The target is an acyl carrier protein from Actinomycetes: MTTQPTDLDTLEKLVIQQIEEETGHQNVTLAGKLNELDMDSLTFSEVLMNLERQLGVGLDLVETFEINRDTSVADLLRAISAEL

The starting design is a 93-residue minibinder: NPPMTEEELKENAEKLAGILKEALETSPSEAADSLKRFLKSYLAFQEAFGEPSNDEFIEALKEFLEKLEKAGDDEVYAIINEYIDYFENIVKQ

Predicted structure:
Amino acid sequence: MTTQPTDLDTLEKLVIQQIEEETGHQNVTLAGKLNELDMDSLTFSEVLMNLERQLGVGLDLVETFEINRDTSVADLLRAISAEL
Amino acid sequence: NPPMTEEELKENAEKLAGILKEALETSPSEAADSLKRFLKSYLAFQEAFGEPSNDEFIEALKEFLEKLEKAGDDEVYAIINEYIDYFENIVKQ
């Protein structure tokens, strides 16, 4: 999927897919929290870089989104969507 | 932050070397922009989560970011290769 996502459903699938690929977890849901998915800083940064490549945009989430231990996949999805 | 174990340091260095090698497959400006965003994210998230740390390693990453911020396109690949060598030496120690 090299096209711009036109809706949240498409973006959601990309985000979940990248998280599953980089962490090895399966059946990741929007309610999942990043710290529960063994998402360390290096893995998270790789997920973002891969999403940038797939979306064709730069994502500067550090500048606009405060990530913490309780950040959910849904929170991340909203932050990415706001950047697009 | 608790100190990184030797194994954690090598694991991070090995992954970072791979990321930098992939960046060499893109243009200098694309590589620089991508790596600057990556480094900012890694440094911020590592701090926010209170992850195991190594002062020398973190300082090297900050220096890498600073060099990329100041680099002209003709300097980018040389800087990336410098840090590939740095990370590979950590893996080999």
């Amino acid at each position: 999927m090299t096209t711009q996502p036109t809706d949240l459903d498409t973006l959601e699938k990309l985000v979940i897919q990248q998280i599953e690929e980089e962490t090895g977890h399966q059946n990741v849901t929007l309610a999942g929290k990043l710290n529960e998915l063994d998402m360390d800083s290096l893995t998270f940064s790789e997920v973002l870089m891969n999403l940038e490549r797939q979306l064709g945009v730069g994502l500067d989430l550090v500048e606009t989104f405060e990530i913490n231990r309780d950040t959910s996949v849904a929170d991340l999805l909203r932050a990415i969507s706001a950047e697009l | 932050n608790p100190p990184m174990t030797e194994e954690e340091l090598k694991e991070n260095a090995e992954k970072l070397a791979g990321i930098l090698k992939e960046a060499l497959e893109t243009s200098p400006s694309e590589a620089a922009d991508s790596l600057k965003r990556f480094l900012k994210s890694y440094l911020a998230f590592q701090e926010a989560f209170g992850e195991p740390s190594n002062d020398e390693f973190i300082e090297a990453l900050k220096e890498f970011l600073e060099k990329l911020e100041k680099a002209g396109d003709d300097e980018v690949y040389a800087i990336i290769n410098e840090y590939i060598d740095y990370f590979e030496n950590i893996v080999k120690q």

The site centers on a target helix carrying Ser41, Leu42, Phe44, Ser45, Glu46, Met49 and Glu52, together with Asp40 just before it and a stretch from Gly58 to Arg69 that includes Val62 and Ile67. The binder's first helix lies against target Leu42, Glu46 and Met49. Its second helix spans the site from target Glu52 to Arg69, and Glu51, in the binder loop that follows, meets target Asp40 and Ser41. All structures and outcomes here are computed predictions, and none has been measured in an assay.

Each step edits the binder and is compared with the running best, initially the starting design.

The first step, Ser41→Asn/Phe45→Leu, comes out ahead in the prediction and becomes the running best. Both positions are in the second helix. Binder Ser41 only grazes the target, whereas Asn41 rests against target Val62. Leu45 keeps the phenylalanine's contacts with target Ser41, Phe44 and Ile67 and adds Val62, which binder Ala44 stops touching. A compact, branched side chain may suit this largely hydrophobic patch, though the two edits cannot be credited separately.

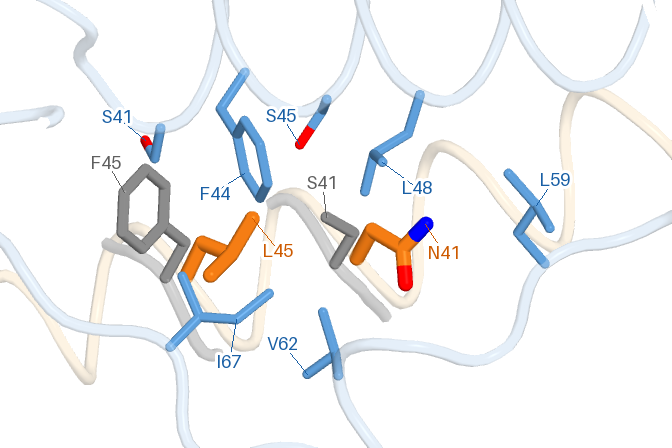
Phe45→Leu/Ser41→Asn near target Phe44, Val62 and Ile67, with old side chains in gray, new ones in orange and target residues in blue. These views use one predicted model apiece and draw its polar contacts as dashes; some don't hold up in repeat predictions, and the text doesn't count them.

Leu45→Met has a negative predicted effect. Methionine still meets target Ser41 and Phe44 but gives up Val62 and Ile67. Both side chains are hydrophobic, so shape is the likely difference: the flexible, unbranched one seems to fit less snugly.

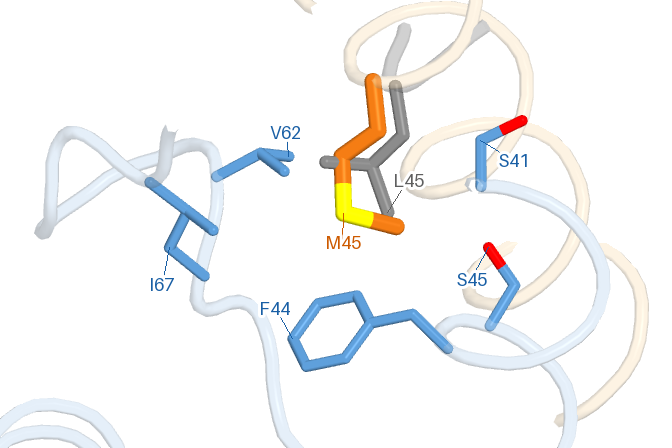
Leu45→Met among target Ser41, Phe44, Val62 and Ile67.

Lys15→Pro/Leu16→Val/Phe49→Leu gives a poorer predicted binder. In the first helix, proline still touches target Leu42 but loses the lysine's hydrogen bond to Thr43 and salt bridge to Glu46, and valine scarcely reaches Leu42. Proline also tends to disrupt helices. In the second helix, Leu49 stays with target Asn68 and Arg69 but lets go of Asp40, Ser41 and Ile67. Any of these losses could contribute.

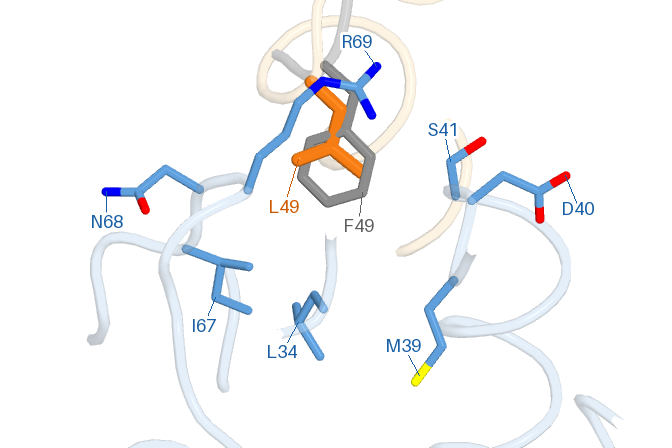
Phe49→Leu near target Asp40, Ser41, Ile67, Asn68 and Arg69.

With Asp33→Arg, the predicted effect is positive, and the edit is carried forward. Neither side chain at this second-helix position makes a lasting target contact. Nearby, binder Ser34 now meets target Met49 and binder Arg37 hydrogen-bonds to the backbone of target Leu59, although binder Glu22 ends up near the like-charged target Glu46. The benefit is presumably indirect, perhaps because a positive charge suits this acidic target better than a negative one.

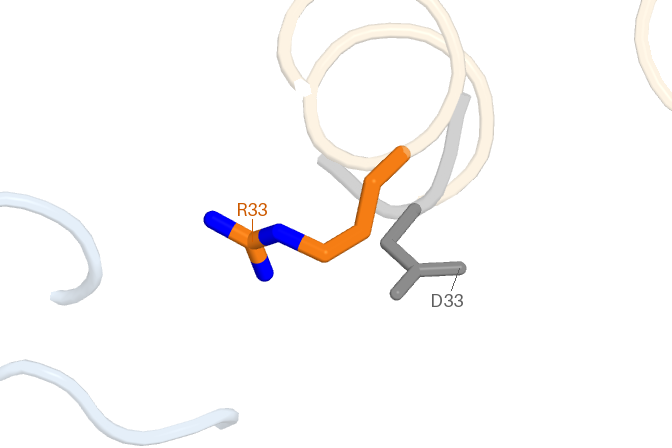
Asp33→Arg, with no target residue close enough to be drawn.

Glu6→Asp/Glu8→Gln leaves the prediction essentially unchanged and is not kept. Both positions lie early in the first helix and make no consistent contact with the target before or after.

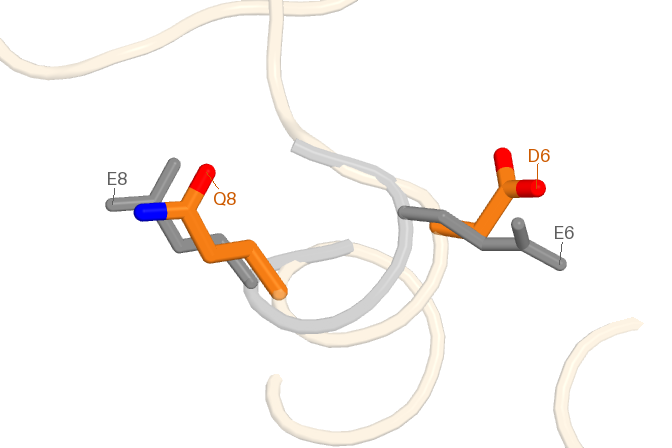
Glu6→Asp/Glu8→Gln, with no target residue near enough to show.

Asn12→Glu/Tyr42→His/Ala48→Arg yields a better predicted binder, the new running best. Binder Glu12 touches target Leu42 just as the asparagine did. Binder His42 preserves the tyrosine's contacts with target Ser41 and Leu42 and its main-chain hydrogen bond to Ser45, while adding a hydrogen bond to Ser41. Near the end of the second helix, Arg48 reaches the backbone of target Val62, donating a hydrogen bond where alanine had no regular contact. The new polar links plausibly explain the gain, but this step isolates neither.

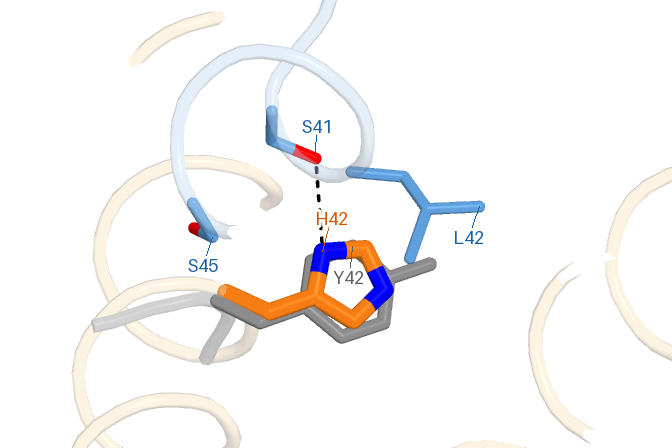
Tyr42→His beside target Ser41, Leu42 and Ser45.

Ile19→Asn comes out far behind in the prediction. Isoleucine lies against target Glu46, while asparagine instead hydrogen-bonds to target Asn50. The effect spreads along the first helix: binder Lys15 and Leu16 both leave target Leu42, and binder Glu12 moves near the acidic target residues Glu22 and Glu46. This suggests that the isoleucine helps seat the whole helix, a role the new hydrogen bond does not replace.

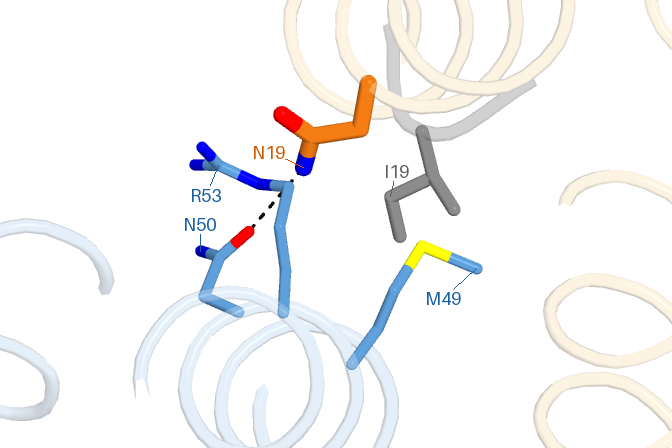
Ile19→Asn near target Met49, Asn50 and Arg53, with the old binder laid onto the new pose.

For Ile19→Arg/Gln46→Tyr/Arg48→Phe, the predicted effect is strongly negative. The binder shifts on the target, and its first helix again loses hold of target Leu42. Arg19 hydrogen-bonds to target Asn50 but sits near the like-charged Arg53. Phe48 trades the hydrogen bond to target Val62 for contact with Glu66 and Ile67, while binder position 46 only brushes the target either way. The resemblance to the previous step points to position 19 as at least part of the cause.

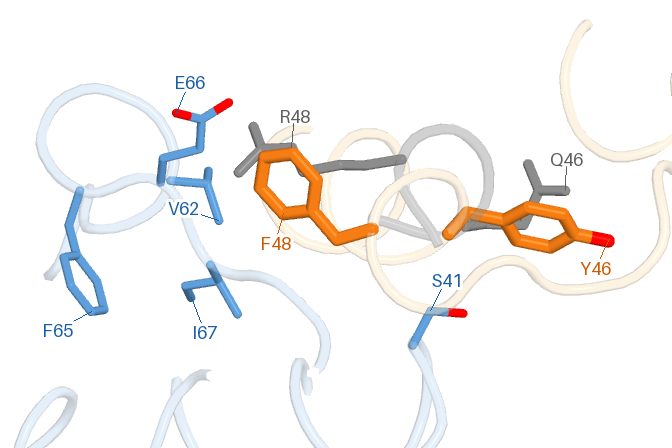
Arg48→Phe/Gln46→Tyr near target Ser41, Val62, Glu66 and Ile67.

Ile19→Phe is a poorer predicted binder, though by less than the asparagine variant. The ring keeps the contact with target Glu46, but binder Phe38 loses target Met49. Hydrophobic character appears to preserve most of the arrangement, while the extra bulk may disturb neighboring side chains.

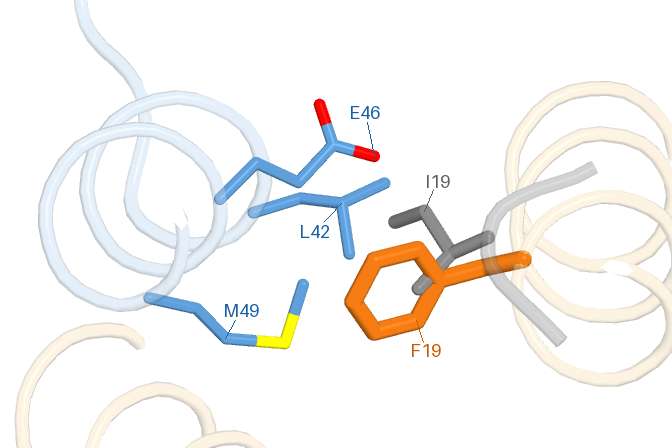
Ile19→Phe beside target Leu42, Glu46 and Met49.

Gln46→Glu/Phe49→Trp comes out about level in the prediction, so the running best stands. Binder Glu46 remains at the fringe of the interface. Tryptophan gains target Leu34 and Phe44 and a hydrogen bond to the Ile67 backbone, while giving up Arg69. The site seems to have room for a larger ring, but here the added contacts bring no net advantage.

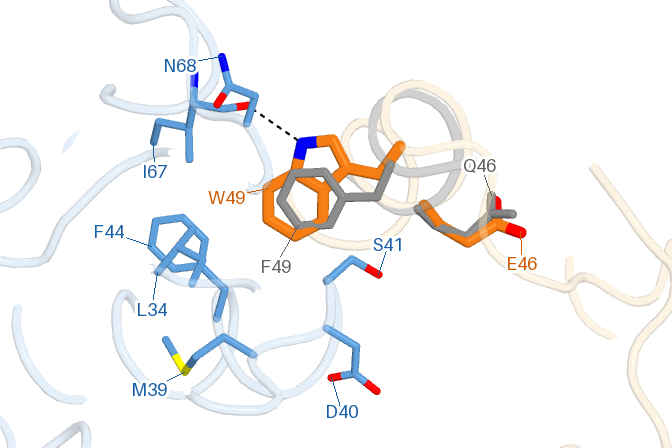
Phe49→Trp/Gln46→Glu near target Leu34, Asp40, Ser41, Phe44, Ile67 and Asn68.

Ala32→Gly makes no appreciable difference to the prediction and is set aside. This second-helix position does not engage the target, and glycine's usual cost to helix stability does not show in the outcome.

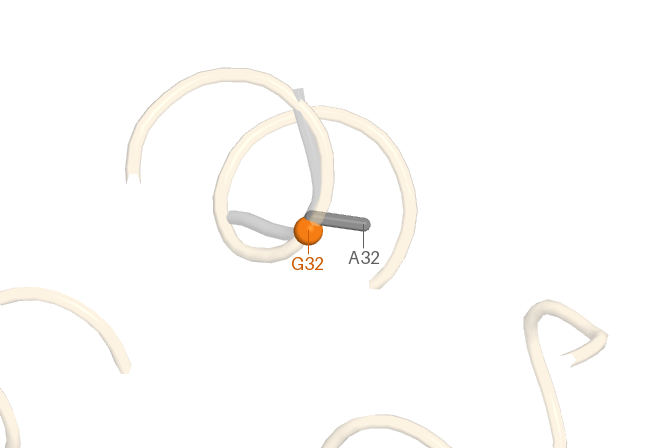
Ala32→Gly, with no target residue within drawing distance.

Lys15→Leu/Leu16→Ile/Arg48→Phe makes a much poorer predicted binder. Both new first-helix residues still touch target Leu42. Phe48 lies against target Val62 but cannot donate a hydrogen bond to its backbone. Elsewhere, binder Arg37 loses target Gly58 and binder Phe38 loses target Glu46. The missing hydrogen bond is a plausible cause, as is the removal of two positive charges facing an acidic protein, though the first-helix edits may matter in other ways too.

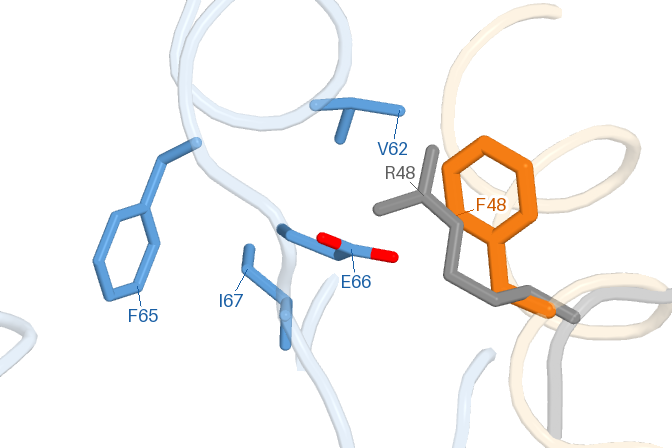
Arg48→Phe near target Val62, Phe65, Glu66 and Ile67.

Phe38→Met/Glu51→Ala falls behind in the prediction. In the middle of the second helix, the phenylalanine spans target Leu42, Ser45, Glu46 and Met49, whereas methionine keeps only Ser45 and Met49. In the loop, alanine loses the glutamate's hydrogen bonds to the side chain and backbone of target Ser41. It also removes a like-charge pairing with target Asp40, but any relief is apparently too small to offset the losses.

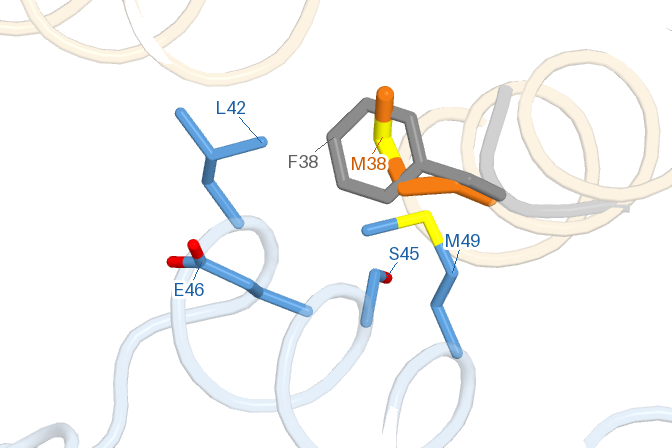
Phe38→Met against target Leu42, Ser45, Glu46 and Met49.

The predicted effect of Leu16→Gln/Arg48→Ala is large and negative. The binder settles into a different position, with Gln16 meeting target Met49 instead of Leu42. Binder Lys15 also leaves Leu42, forming a salt bridge with target Glu22, and binder Ile19 leaves target Glu46. Ala48 is too short to reach the Val62 backbone and only skims target Ile67. Both helices thus lose a likely anchor at once.

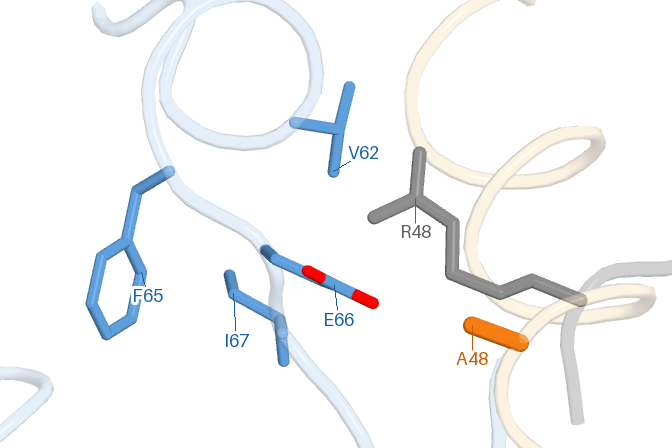
Arg48→Ala near target Val62, Phe65, Glu66 and Ile67.

Leu45→Tyr/Gln46→Asn comes out behind in the prediction. Tyrosine keeps target Ser41, Phe44 and Val62 and adds Ile67, which leucine no longer touches in the running best. Binder Asn46 stays peripheral. Farther along the helix, however, binder Arg37 loses target Gly58 and its hydrogen bond to the Leu59 backbone. The larger ring may gain local contact by nudging the rest of the helix out of place.

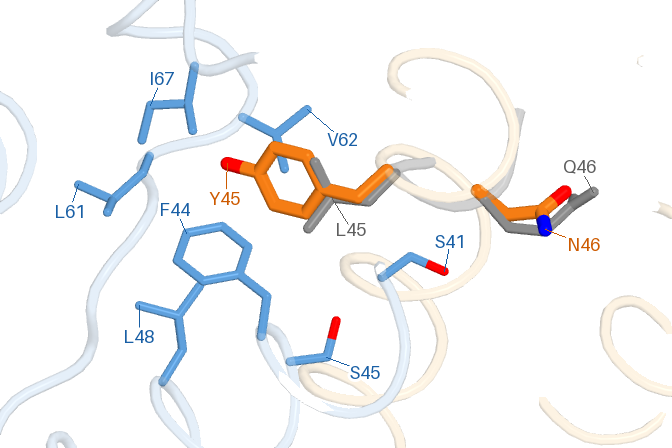
Leu45→Tyr/Gln46→Asn near target Ser41, Phe44, Val62 and Ile67.

Arg48→Glu/Glu51→Lys, a pair of charge reversals, lands far behind in the prediction. Lys51 forms a salt bridge with target Asp40 but abandons the hydrogen bonds to target Ser41. Glu48 cannot donate to the Val62 backbone and touches target Asn68 instead, and binder Leu45 loses target Ser41. The original hydrogen bonds, taken together, seem to be worth more than the new charge pairing.

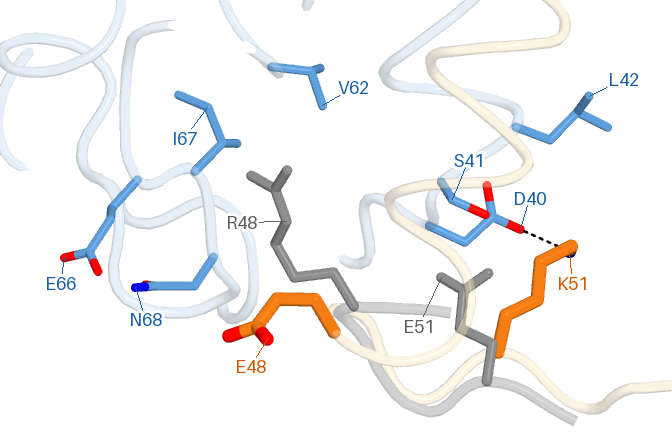
Glu51→Lys/Arg48→Glu near target Asp40, Ser41, Val62 and Asn68.

Glu30→Tyr/His42→Phe/Leu45→Phe has a negative predicted effect. Binder Tyr30 hardly reaches target Arg53, and binder Phe42 retains the histidine's packing but cannot make its hydrogen bond to target Ser41. Phe45 adds target Ile67, yet binder Arg37 again loses the Leu59 backbone, and binder Ser34 leaves target Met49. This echoes the tyrosine at position 45, although the lost histidine could equally be responsible.

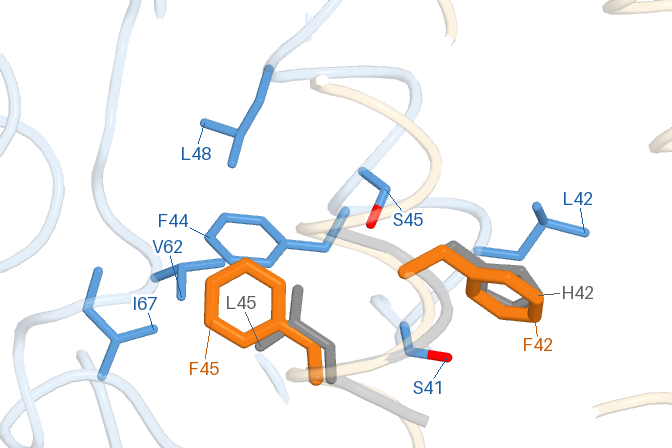
Leu45→Phe/His42→Phe near target Ser41, Leu42, Phe44, Val62 and Ile67.

With Glu12→Val the predicted effect is negligible, and the edit is not retained. Valine makes only glancing contact with target Leu42, and binder His42 no longer lies as closely against target Ser41. Position 12 appears to tolerate quite different side chains, which suggests that Glu12 contributed little when it arrived alongside His42 and Arg48.

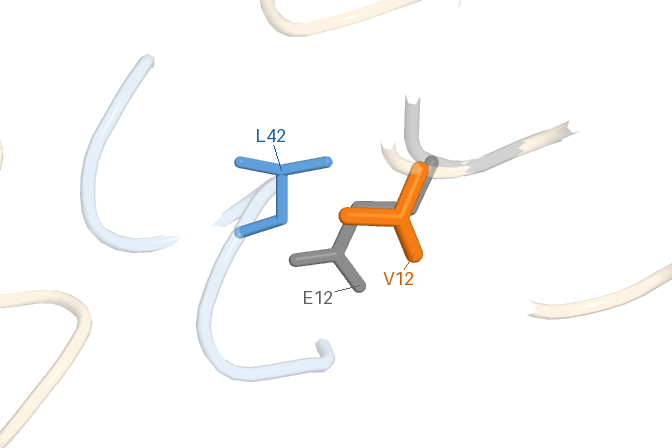
Glu12→Val beside target Leu42.

The best design overall carries Asn12→Glu/Asp33→Arg/Ser41→Asn/Tyr42→His/Phe45→Leu/Ala48→Arg. It comes out far ahead of the starting design in the prediction, and its interface is modelled with confidence.

Its sequence is: NPPMTEEELKEEAEKLAGILKEALETSPSEAARSLKRFLKNHLALQERFGEPSNDEFIEALKEFLEKLEKAGDDEVYAIINEYIDYFENIVKQ

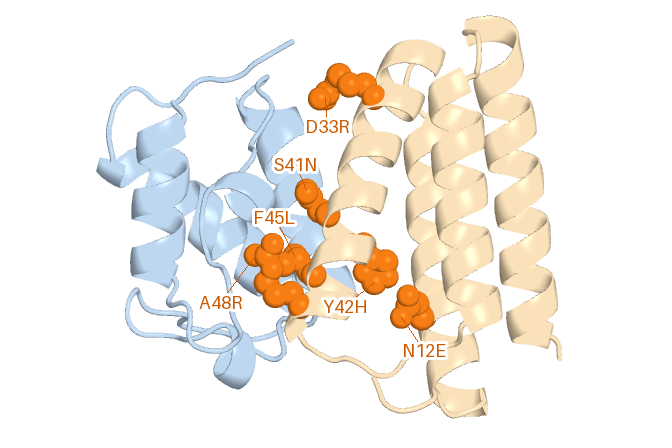
The whole final complex, with the target in pale blue, the binder in pale orange and the side chains that differ from the start as orange spheres.

Against this target, the predictions favor a hydrophobic center with hydrogen bonds around it. Binder Leu16 and Phe38 cover target Leu42, with Phe38 extending to Met49, and Ile19 appears to hold the first helix in place. Position 19 does best with isoleucine: phenylalanine is poorer and polar residues are much poorer. At position 45, facing target Phe44 and Val62, leucine is preferred to methionine, and designs with an aromatic ring there also trail, with Asn41 beside the leucine in the best design. Position 49 suits an aromatic side chain, phenylalanine or tryptophan, between target Asp40 and Asn68.

Around that center, the predictions favor binder His42 and Glu51 hydrogen-bonding to target Ser41, and Arg48 reaching the target Val62 backbone. Every variant that replaces Arg48 falls far behind, though each carries other edits as well. Binder Arg37 forms salt bridges with target Glu52 and Asp60, and arginine is preferred to aspartate at nearby position 33 even without direct contact. The edits tried at positions 6, 8 and 32, and valine at 12, matter little. The changes to avoid are polar residues in the first helix's hydrophobic face, and edits that gain a local contact or salt bridge at the expense of the hydrogen bonds to target Ser41, Leu59 and Val62.